A binder at this site faces a mixed chemical problem: the target presents a strand whose backbone needs hydrogen-bond partners, greasy side chains on nearby helices, and several charged lysines. The target is a restriction endonuclease fold toxin 5 domain-containing protein from Morganellaceae, and the binder is a nanobody. All structures and outcomes here come from computer prediction, not laboratory measurement.

Target: MDTNFDGWKPAQCLFLEAKAKYDQFFKDGEPNDFYKNIKLKGKRSGYDSMINQARRQNLVCETLDNIPKSHWHFLEPISYEYFLTAFSMFPNITVFNTKL

Starting nanobody: QVQLVESGGGLVQAGGSLRLSCAASGSISSDATAGWYRQAPGKERELVAAITDGGDTWYADSVKGRFTISRDNAKNTVYLQMNSLKPEDTAVYYCNFFYEEEGGGITIIINYWGKGTPVTVSS

A model of the two together, with the target as the first chain:
């Protein structure tokens, strides 16, 4: 039986992200136009910032031989379901729907 | 504690104008985005207009060219000028301030919502 879960939890999680109250940025299950297109705090939309953060973390994990992982906890269901799919291209990211 | 106080709603004939105001009491982050949402009976609440801390604006397609959002940061107040009103603009309008708070790998959107101000546009 593989018991790596206990032996590697701290060493395997380089990034831990929790994202709360993001469902407000979705309409009909898709990012609304504001979240996707309006630049905040300078250069990026909220959506692009979210994607870029995931991309950067996945890249760091790749440069470390895909050993470390990034765990993302979305607290609300619509954003969870969307980013579960949207981050599927990032093999070192795991997305959870976490209730607090 | 932050409270939002909306005013300026009411009954208006099609083609008319209204100006909504939303004043925030208490301390709001200087990087907050302000917005106006609306909700008609039986429909989802929708974002109608938003203005960032840097003054960039966004409008839903249904209101572009007719509505203008503005803010007075010294008064922590956001405004919505609504011109050329149509019956389909009838809704309860809610103001909102939001900003991102980050710490220890946690990011949460902090929201403050008004109680809403009804707008009725008669034909």
């Amino acid at each position: 039986m593989d018991t790596n879960f206990d032996g590697w939890k701290p060493a395997q999680c380089l990034f831990l992200e929790a994202k709360a109250k993001y469902d407000q940025f979705f309409k009909d299950g898709e990012p609304n136009d504001f979240y996707k297109n309006i630049k905040l705090k300078g250069k990026r939309s909220g959506y692009d910032s979210m994607i870029n953060q995931a991309r950067r973390q996945n890249l760091v994990c790749e440069t470390l031989d895909n050993i470390p992982k990034s765990h993302w906890h979305f607290l609300e269901p619509i954003s969870y379901e969307y980013f579960l799919t949207a981050f599927s291209m990032f093999p070192n990211i795991t997305v959870f729907n976490t209730k607090l | 504690q932050v409270q939002l106080v909306e005013s300026g709603g009411g009954l208006v004939q099609a083609g008319g104008s209204l100006r909504l105001s939303c004043a925030a009491s208490g301390s709001i982050s200087s990087d907050a985005t302000a917005g106006w949402y609306r909700q008609a009976p039986g429909k989802e609440r929708e974002l109608v207009a938003a203005i960032t801390d840097g003054g960039d604006t966004w409008y839903a397609d249904s209101v572009k060219g007719r509505f203008t959002i503005s803010r007075d940061n010294a008064k922590n107040t956001v405004y919505l000028q609504m011109n050329s009103l149509k019956p389909e603009d009838t809704a309860v309008y809610y103001c909102n301030f939001f900003y991102e708070e980050e710490g220890g790998g946690i990011t949460i959107i902090i929201n403050y919502w008004g109680k809403g101000t009804p707008v009725t546009v008669s034909s």

Numbering runs sequentially along each chain, without an antibody scheme. Substitutions are always in the binder, and the residues they touch belong to the target. Each mutant is built on and compared with the running best, initially the starting nanobody.

## Mutant 1

Could D31N+T107Q+I108V boost predicted affinity? In CDR1, D31 forms a salt bridge with the target's K41. In CDR3, T107 hydrogen-bonds to K19 and pairs backbone to backbone with A18 and A20, while I108 rests against A20 and K21.

No, predicted binding falls. The mutant cannot be placed reliably, so the lost charge at 31 is only one suspect.

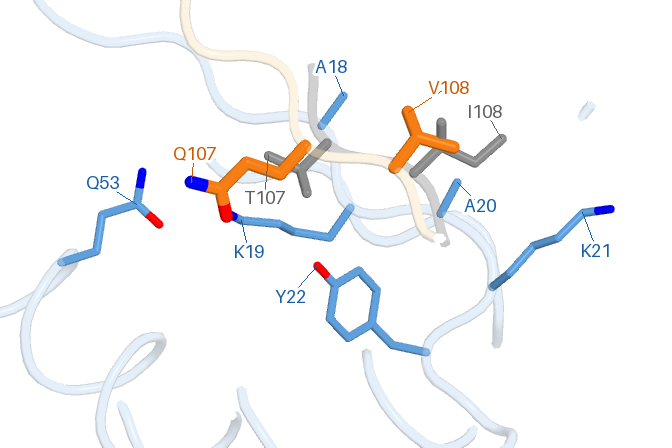
T107Q and I108V near the target's A18 to Y22, with old side chains gray, new ones orange and target residues blue. Only one of the repeated predictions is pictured each time, with dashes for its possible hydrogen bonds; the text follows the consensus of the predictions, so the two can differ.

## Mutant 2

Is T52A+F98Y a gain or a loss? T52 in CDR2 grazes the target's I38, K39 and L40, and F98 in CDR3 lies against F25 and F34.

Seemingly neither; the prediction is a wash. Y98 keeps both aromatic partners and A52 stays peripheral, which may explain the tie, although binder D53 gains a hydrogen bond to K41's backbone.

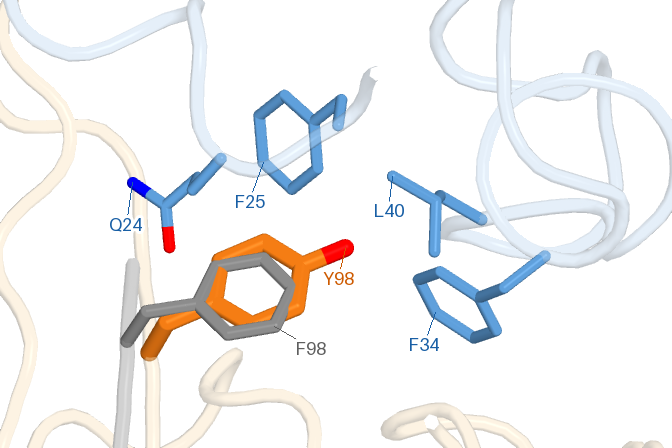
F98Y beside the target's F25, F34 and L40.

## Mutant 3

If we introduce T33R+I108L+N111D, does modelled binding go down? T33 touches the target's F34, I108 meets A20 and K21, and N111 brushes Q24.

Yes, predicted binding drops, and no dependable pose emerges. A long, charged arginine may fit poorly against F34, but its effect is not isolated.

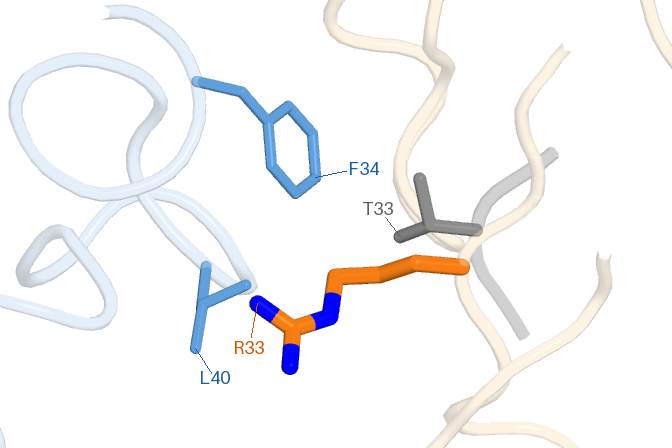
T33R near the target's F34 and L40.

## Mutant 4

Could F98Y+G105N+T107M strengthen computed binding? F98 contacts the target's F25 and F34, while G105 and T107 hydrogen-bond along its strand.

No, it is predicted to weaken binding, and the pose is uncertain. Y98 was tolerated in mutant 2, so suspicion leans toward the two strand substitutions.

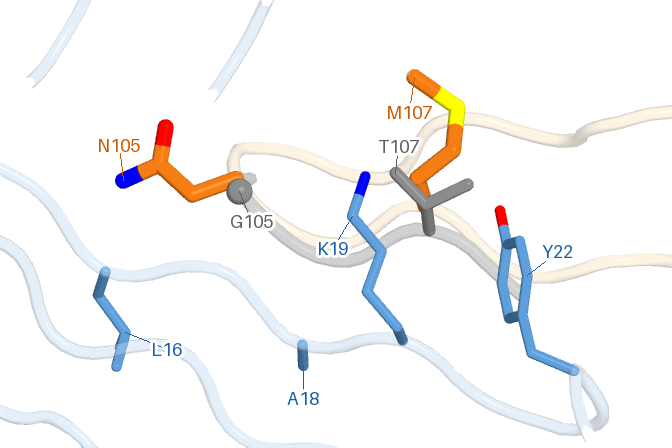
T107M and G105N near the target's A18, K19 and Y22.

## Mutant 5

Does T52D+N111K help or hurt? T52 only skims the target's I38 to L40, and N111 only skims Q24.

It seemingly hurts, with a large predicted loss and no trustworthy pose. Both substitutions add charge at the rim, and K111 might be repelled by the target's nearby K21.

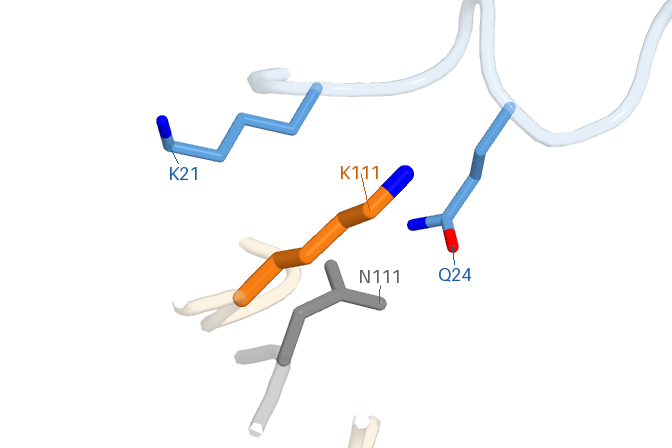
N111K near the target's K21 and Q24.

## Mutant 6

With F98L+N111D, does modelled binding go down? F98 sits against the target's F25 and F34, and N111 lies at the edge of Q24.

Yes, it is predicted to drop, with no reliable pose to inspect. Every mutant with a charge at 111 has now lost, though each carried other changes.

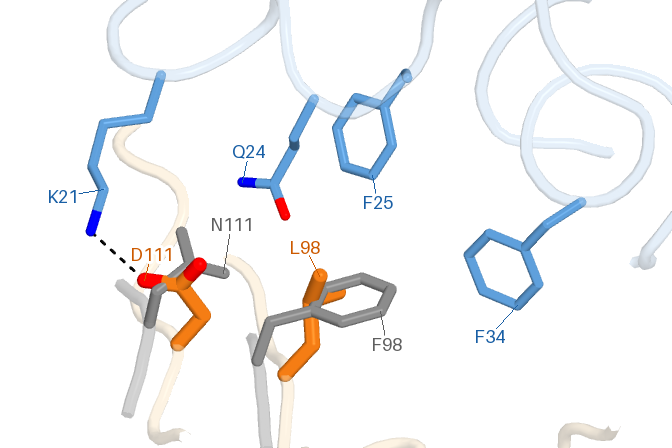
F98L and N111D near the target's Q24, F25 and F34.

## Mutant 7

Could T52N+E102R+I109P boost computed affinity? T52 hardly reaches the target, and E102 has no steady partner. I109 pairs with the backbone of A20 and touches K21, Y22 and F25.

Yes, predicted binding rises sharply, and all three substitutions enter the running best. N52 hydrogen-bonds to the backbone of K39. P109 gives up the backbone bond but nestles against K21, Y22, Q24 and F25, perhaps stiffening the loop. R102 lies near the like-charged K19, which offers no obvious benefit.

The interface also shifts. Binder E44 forms a salt bridge with K27, binder L47 and A50 reach I38, and binder T33, A50 and W58 stop packing against F34. No single substitution can take the credit.

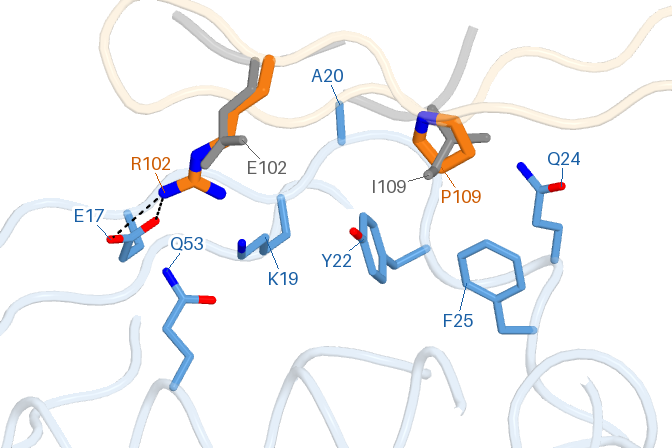
I109P and E102R near the target's K19, Y22, Q24 and F25.

## Mutant 8

Is R102Y+I106V+T107P a gain or a loss? R102 is near the target's K19, I106 touches A18, and T107 bonds to A18, K19 and A20.

Seemingly a loss in predicted binding. V106 still touches A18 and Y102 finds no steady partner. P107 loses the strand bonds, as does binder G105. Proline has no backbone NH to donate, which probably disrupts the pairing.

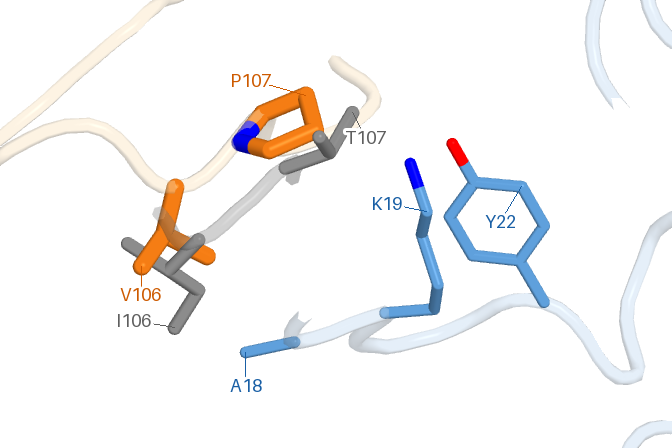
T107P and I106V beside the target's A18, K19 and Y22.

## Mutant 9

If we introduce N52T+W58Y+T107D, does predicted binding go down? N52 bonds to the target's K39 backbone, W58 in CDR2 covers D33, N37 and I38, and T107 pairs with the strand.

Yes, modelled binding drops. D107 keeps the pairing and forms a salt bridge with K19, though near the acidic E17. T52 loses the K39 bond, Y58 no longer packs against D33, and binder G105 releases A18. These losses may outweigh the new bridge.

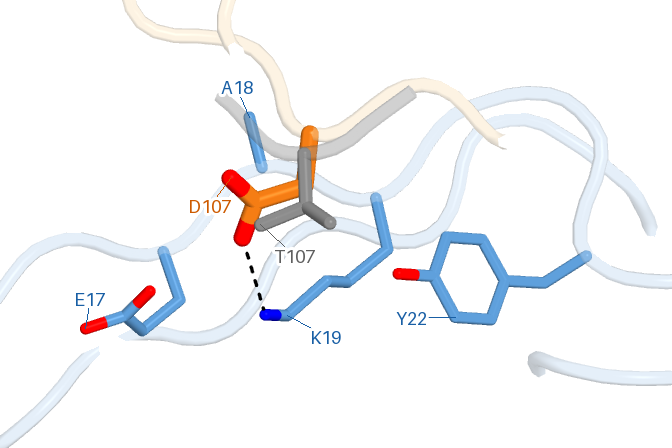
T107D beside the target's E17, A18, K19 and Y22.

## Mutant 10

Could T107A+P109N improve modelled binding? T107 bonds to the target's strand, including K19, while P109 fits against K21, Y22, Q24 and F25.

No, predicted binding declines. A107 keeps only the backbone pairing. N109 hydrogen-bonds to the backbone of A20 and K21 but packs against just Y22 and F25. The new bonds may not repay the loss of proline's fit and threonine's contacts.

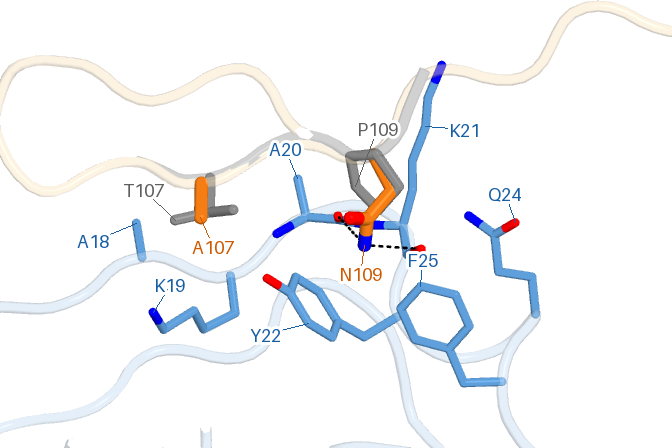
P109N and T107A along the target's A18 to F25.

## Mutant 11

Does D31N+W58I+I108G come out ahead or behind? D31 pairs with the target's K41, W58 spans D33, N37 and I38, and I108 now only brushes A20.

Far behind, by prediction, and without a credible pose. Removing a charge and a broad ring while adding a flexible glycine could weaken several parts of the interface together.

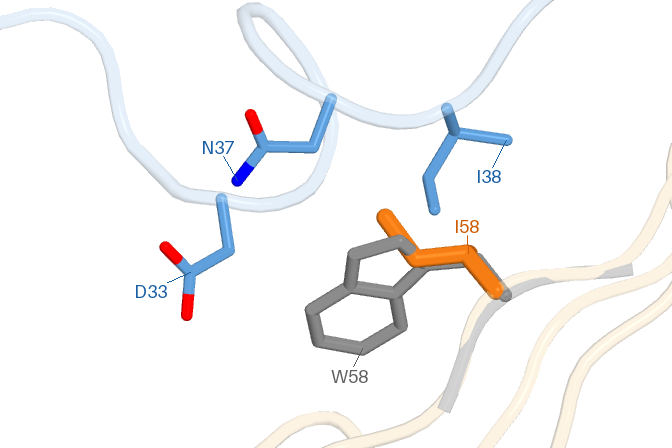
W58I, laid onto the earlier design's pose, near the target's D33, N37 and I38.

## Mutant 12

With A50V+F98I+T107Q, does computed binding go down? A50 touches the target's I38, F98 reaches F25, F34 and L40, and T107 bonds to the strand.

Yes, predicted binding drops. V50 keeps I38, Q107 keeps the strand bonds, and I98 gives up L40. Elsewhere, binder D31 loses its K41 salt bridge and binder N52 its K39 bond, so the cost may come from a shift along that target loop.

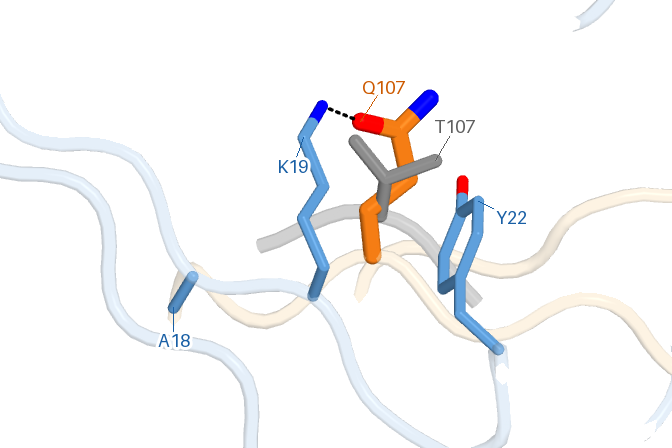
T107Q beside the target's A18, K19 and Y22.

## Mutant 13

Could D31N+R102L+G105R raise predicted affinity? D31 bridges to the target's K41, R102 sits near K19, and G105 pairs with A18.

No, it is expected to lower affinity. R105 keeps the backbone bond, L102 has no lasting contact, and N31 scarcely reaches K41. The missing salt bridge is a plausible cause, consistent with both earlier D31N mutants.

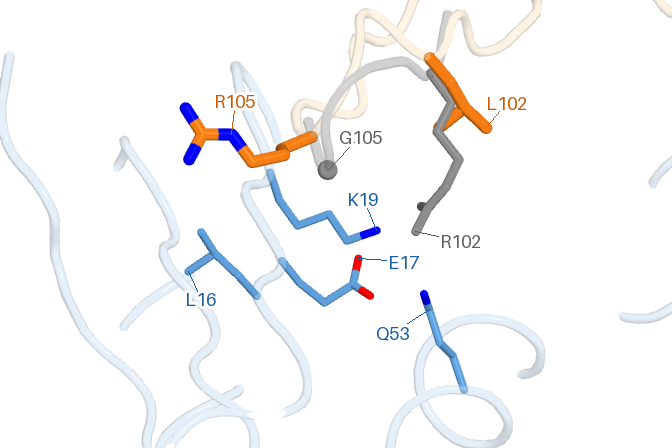
G105R and R102L near the target's L16, E17 and K19.

## Mutant 14

Is F98I+T107W+I108W a gain or a loss? F98 contacts the target's F25, F34 and L40, T107 bonds to the strand, and I108 grazes A20.

Seemingly neither; predicted binding stays level. I98 holds F25 and F34, and W107 keeps the backbone pairing without the K19 bond. Binder G105 lets go of A18, but new packing by W108 on A20 and binder T33 on F34 may compensate.

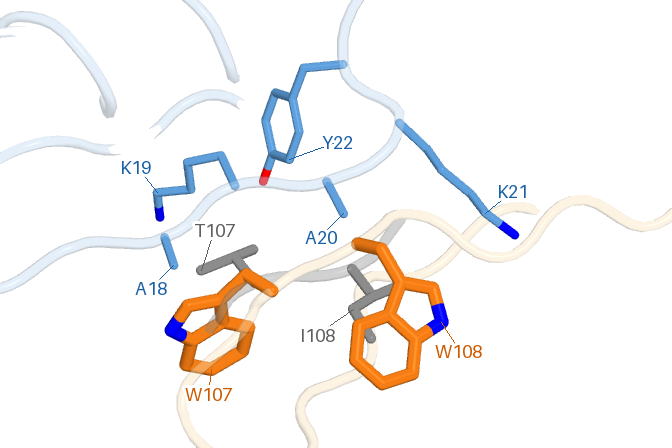
T107W and I108W along the target's A18 to Y22.

## Mutant 15

If we introduce F98I+T107F+N111Q, does modelled binding go down? F98 and T107 have the same partners as before, and N111 in the running best hydrogen-bonds to the target's Q24.

Yes, it is expected to drop. I98 keeps F25 and F34, Q111 keeps Q24, and F107 pairs with the strand but merely leans on K19. Binder D31 loses K41 and binder G105 loses A18, which may account for the decline.

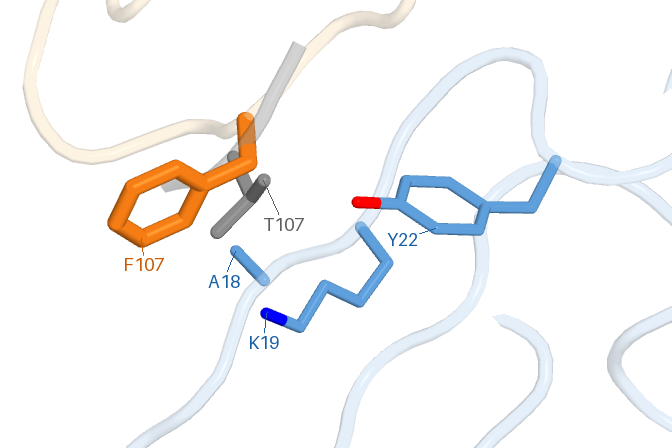
T107F beside the target's A18, K19 and Y22.

## Mutant 16

Could T33V+T107D boost computed affinity? T33 lightly touches the target's F34 and I38 to L40, while T107 pairs with the strand and hydrogen-bonds to K19.

Yes, it is predicted to boost binding, and both substitutions join the running best. V33 replaces a hydroxyl with a methyl and packs against the greasy F34 and I38. D107 keeps the pairing and forms a salt bridge with K19, despite nearby E17. Either could contribute. T107D also appeared in mutant 9, so that loss may have come from its companions.

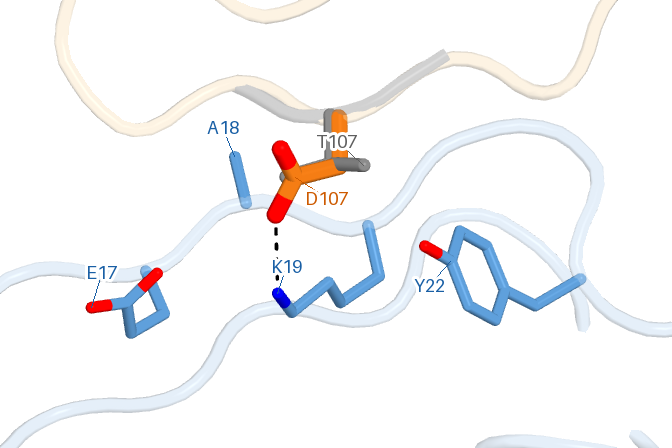
T107D next to the target's E17, K19 and Y22.

## Mutant 17

Does F98I+G103I+I106V help or hurt? F98 lies against the target's F25, F34 and L40, G103 has no steady partner, and I106 touches A18.

It seemingly helps: predicted binding improves, and the running best takes all three. I98 retains F25 and F34, and I103 makes no lasting contact. V106 reaches both A18 and A20, and binder I108 settles against A20 and K21, although binder V33 loses I38 and binder D107 loses Y22. A snugger fit along the strand may explain the gain, since earlier F98I mutants tied or lost.

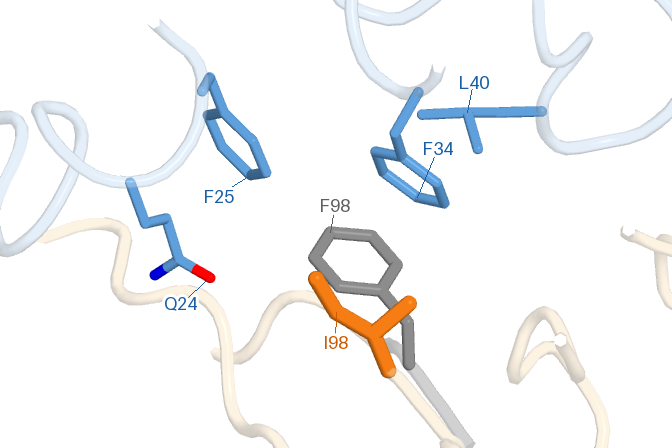
F98I beside the target's F25, F34 and L40.

## Mutant 18

With I98F+V106P+I108L, does modelled binding go down? I98 touches the target's F25 and F34, V106 touches A18 and A20, and I108 touches A20 and K21.

Yes, predicted binding drops steeply. F98 regains L40, P106 keeps both alanines, and L108 loses A20. These small contact changes do not explain so large a fall, though proline may strain the binder's strand.

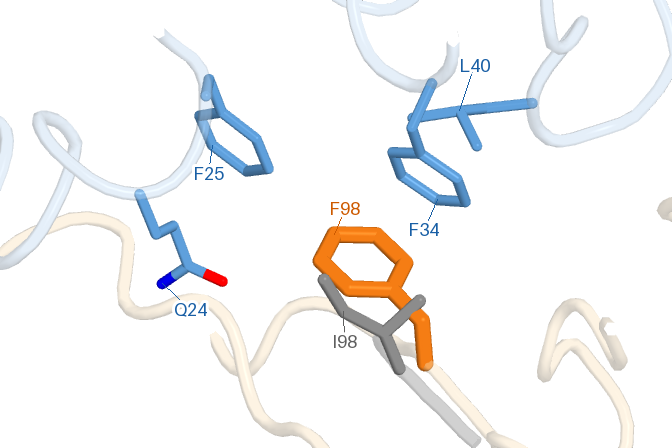
I98F beside the target's F25, F34 and L40.

## Mutant 19

Could D56N+I98P+D107S strengthen predicted binding? D56 has no steady partner, I98 meets the target's F25 and F34, and D107 pairs with the strand and bridges to K19.

No, computed binding weakens greatly, and no reliable pose is found. Proline may distort the base of CDR3, while serine cannot form the salt bridge.

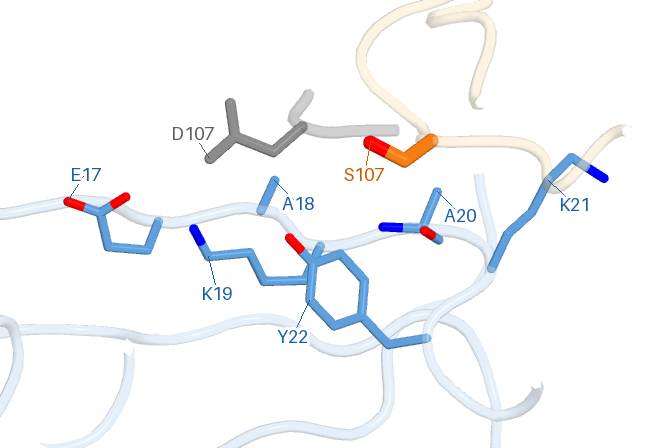
D107S, laid onto the earlier design's pose, along the target's E17 to Y22.

## What this target wants

The best design overall is mutant 17, which carries T33V+T52N+F98I+E102R+G103I+I106V+T107D+I109P. It has a confidently modelled interface and is predicted to bind far better than the start.

Final nanobody: QVQLVESGGGLVQAGGSLRLSCAASGSISSDAVAGWYRQAPGKERELVAAINDGGDTWYADSVKGRFTISRDNAKNTVYLQMNSLKPEDTAVYYCNFIYEERIGGVDIPINYWGKGTPVTVSS

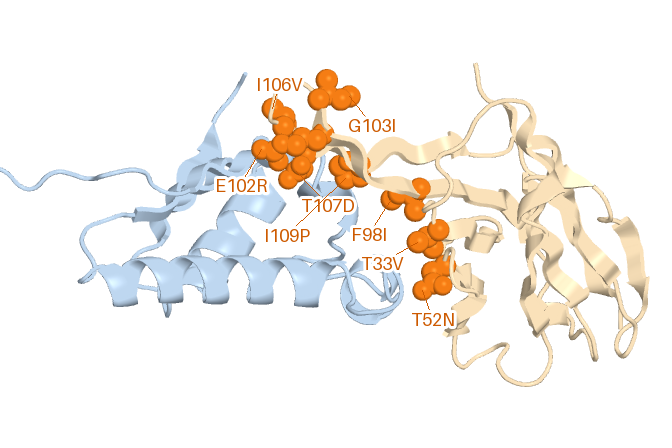
The final complex, with the target pale blue, the binder pale orange and the side chains changed from the start as orange spheres.

The predictions favor a CDR3 that runs along the target's strand. Binder position 107 pairs with the backbone of A18 and A20, and aspartate there adds a salt bridge to K19. Branched hydrophobic residues flank it, V106 and I108, and P109 fits against the target's K21, Y22, Q24 and F25.

On the target's greasy patch, the predictions favor nonpolar partners: binder I98 against F25 and F34, V33 against F34, and L47, A50 and the broad W58 against I38. Polar binder residues complete the interface, with N52 bonding to the K39 backbone, E100 to Y22 and N111 to Q24.

They disfavor proline at binder positions 98, 106 and 107, charge at 111, arginine at 33 and smaller residues at 58. Every D31N mutant also lost, although D31 is not among the final design's contacts. Because substitutions always came in groups, these preferences remain inferences.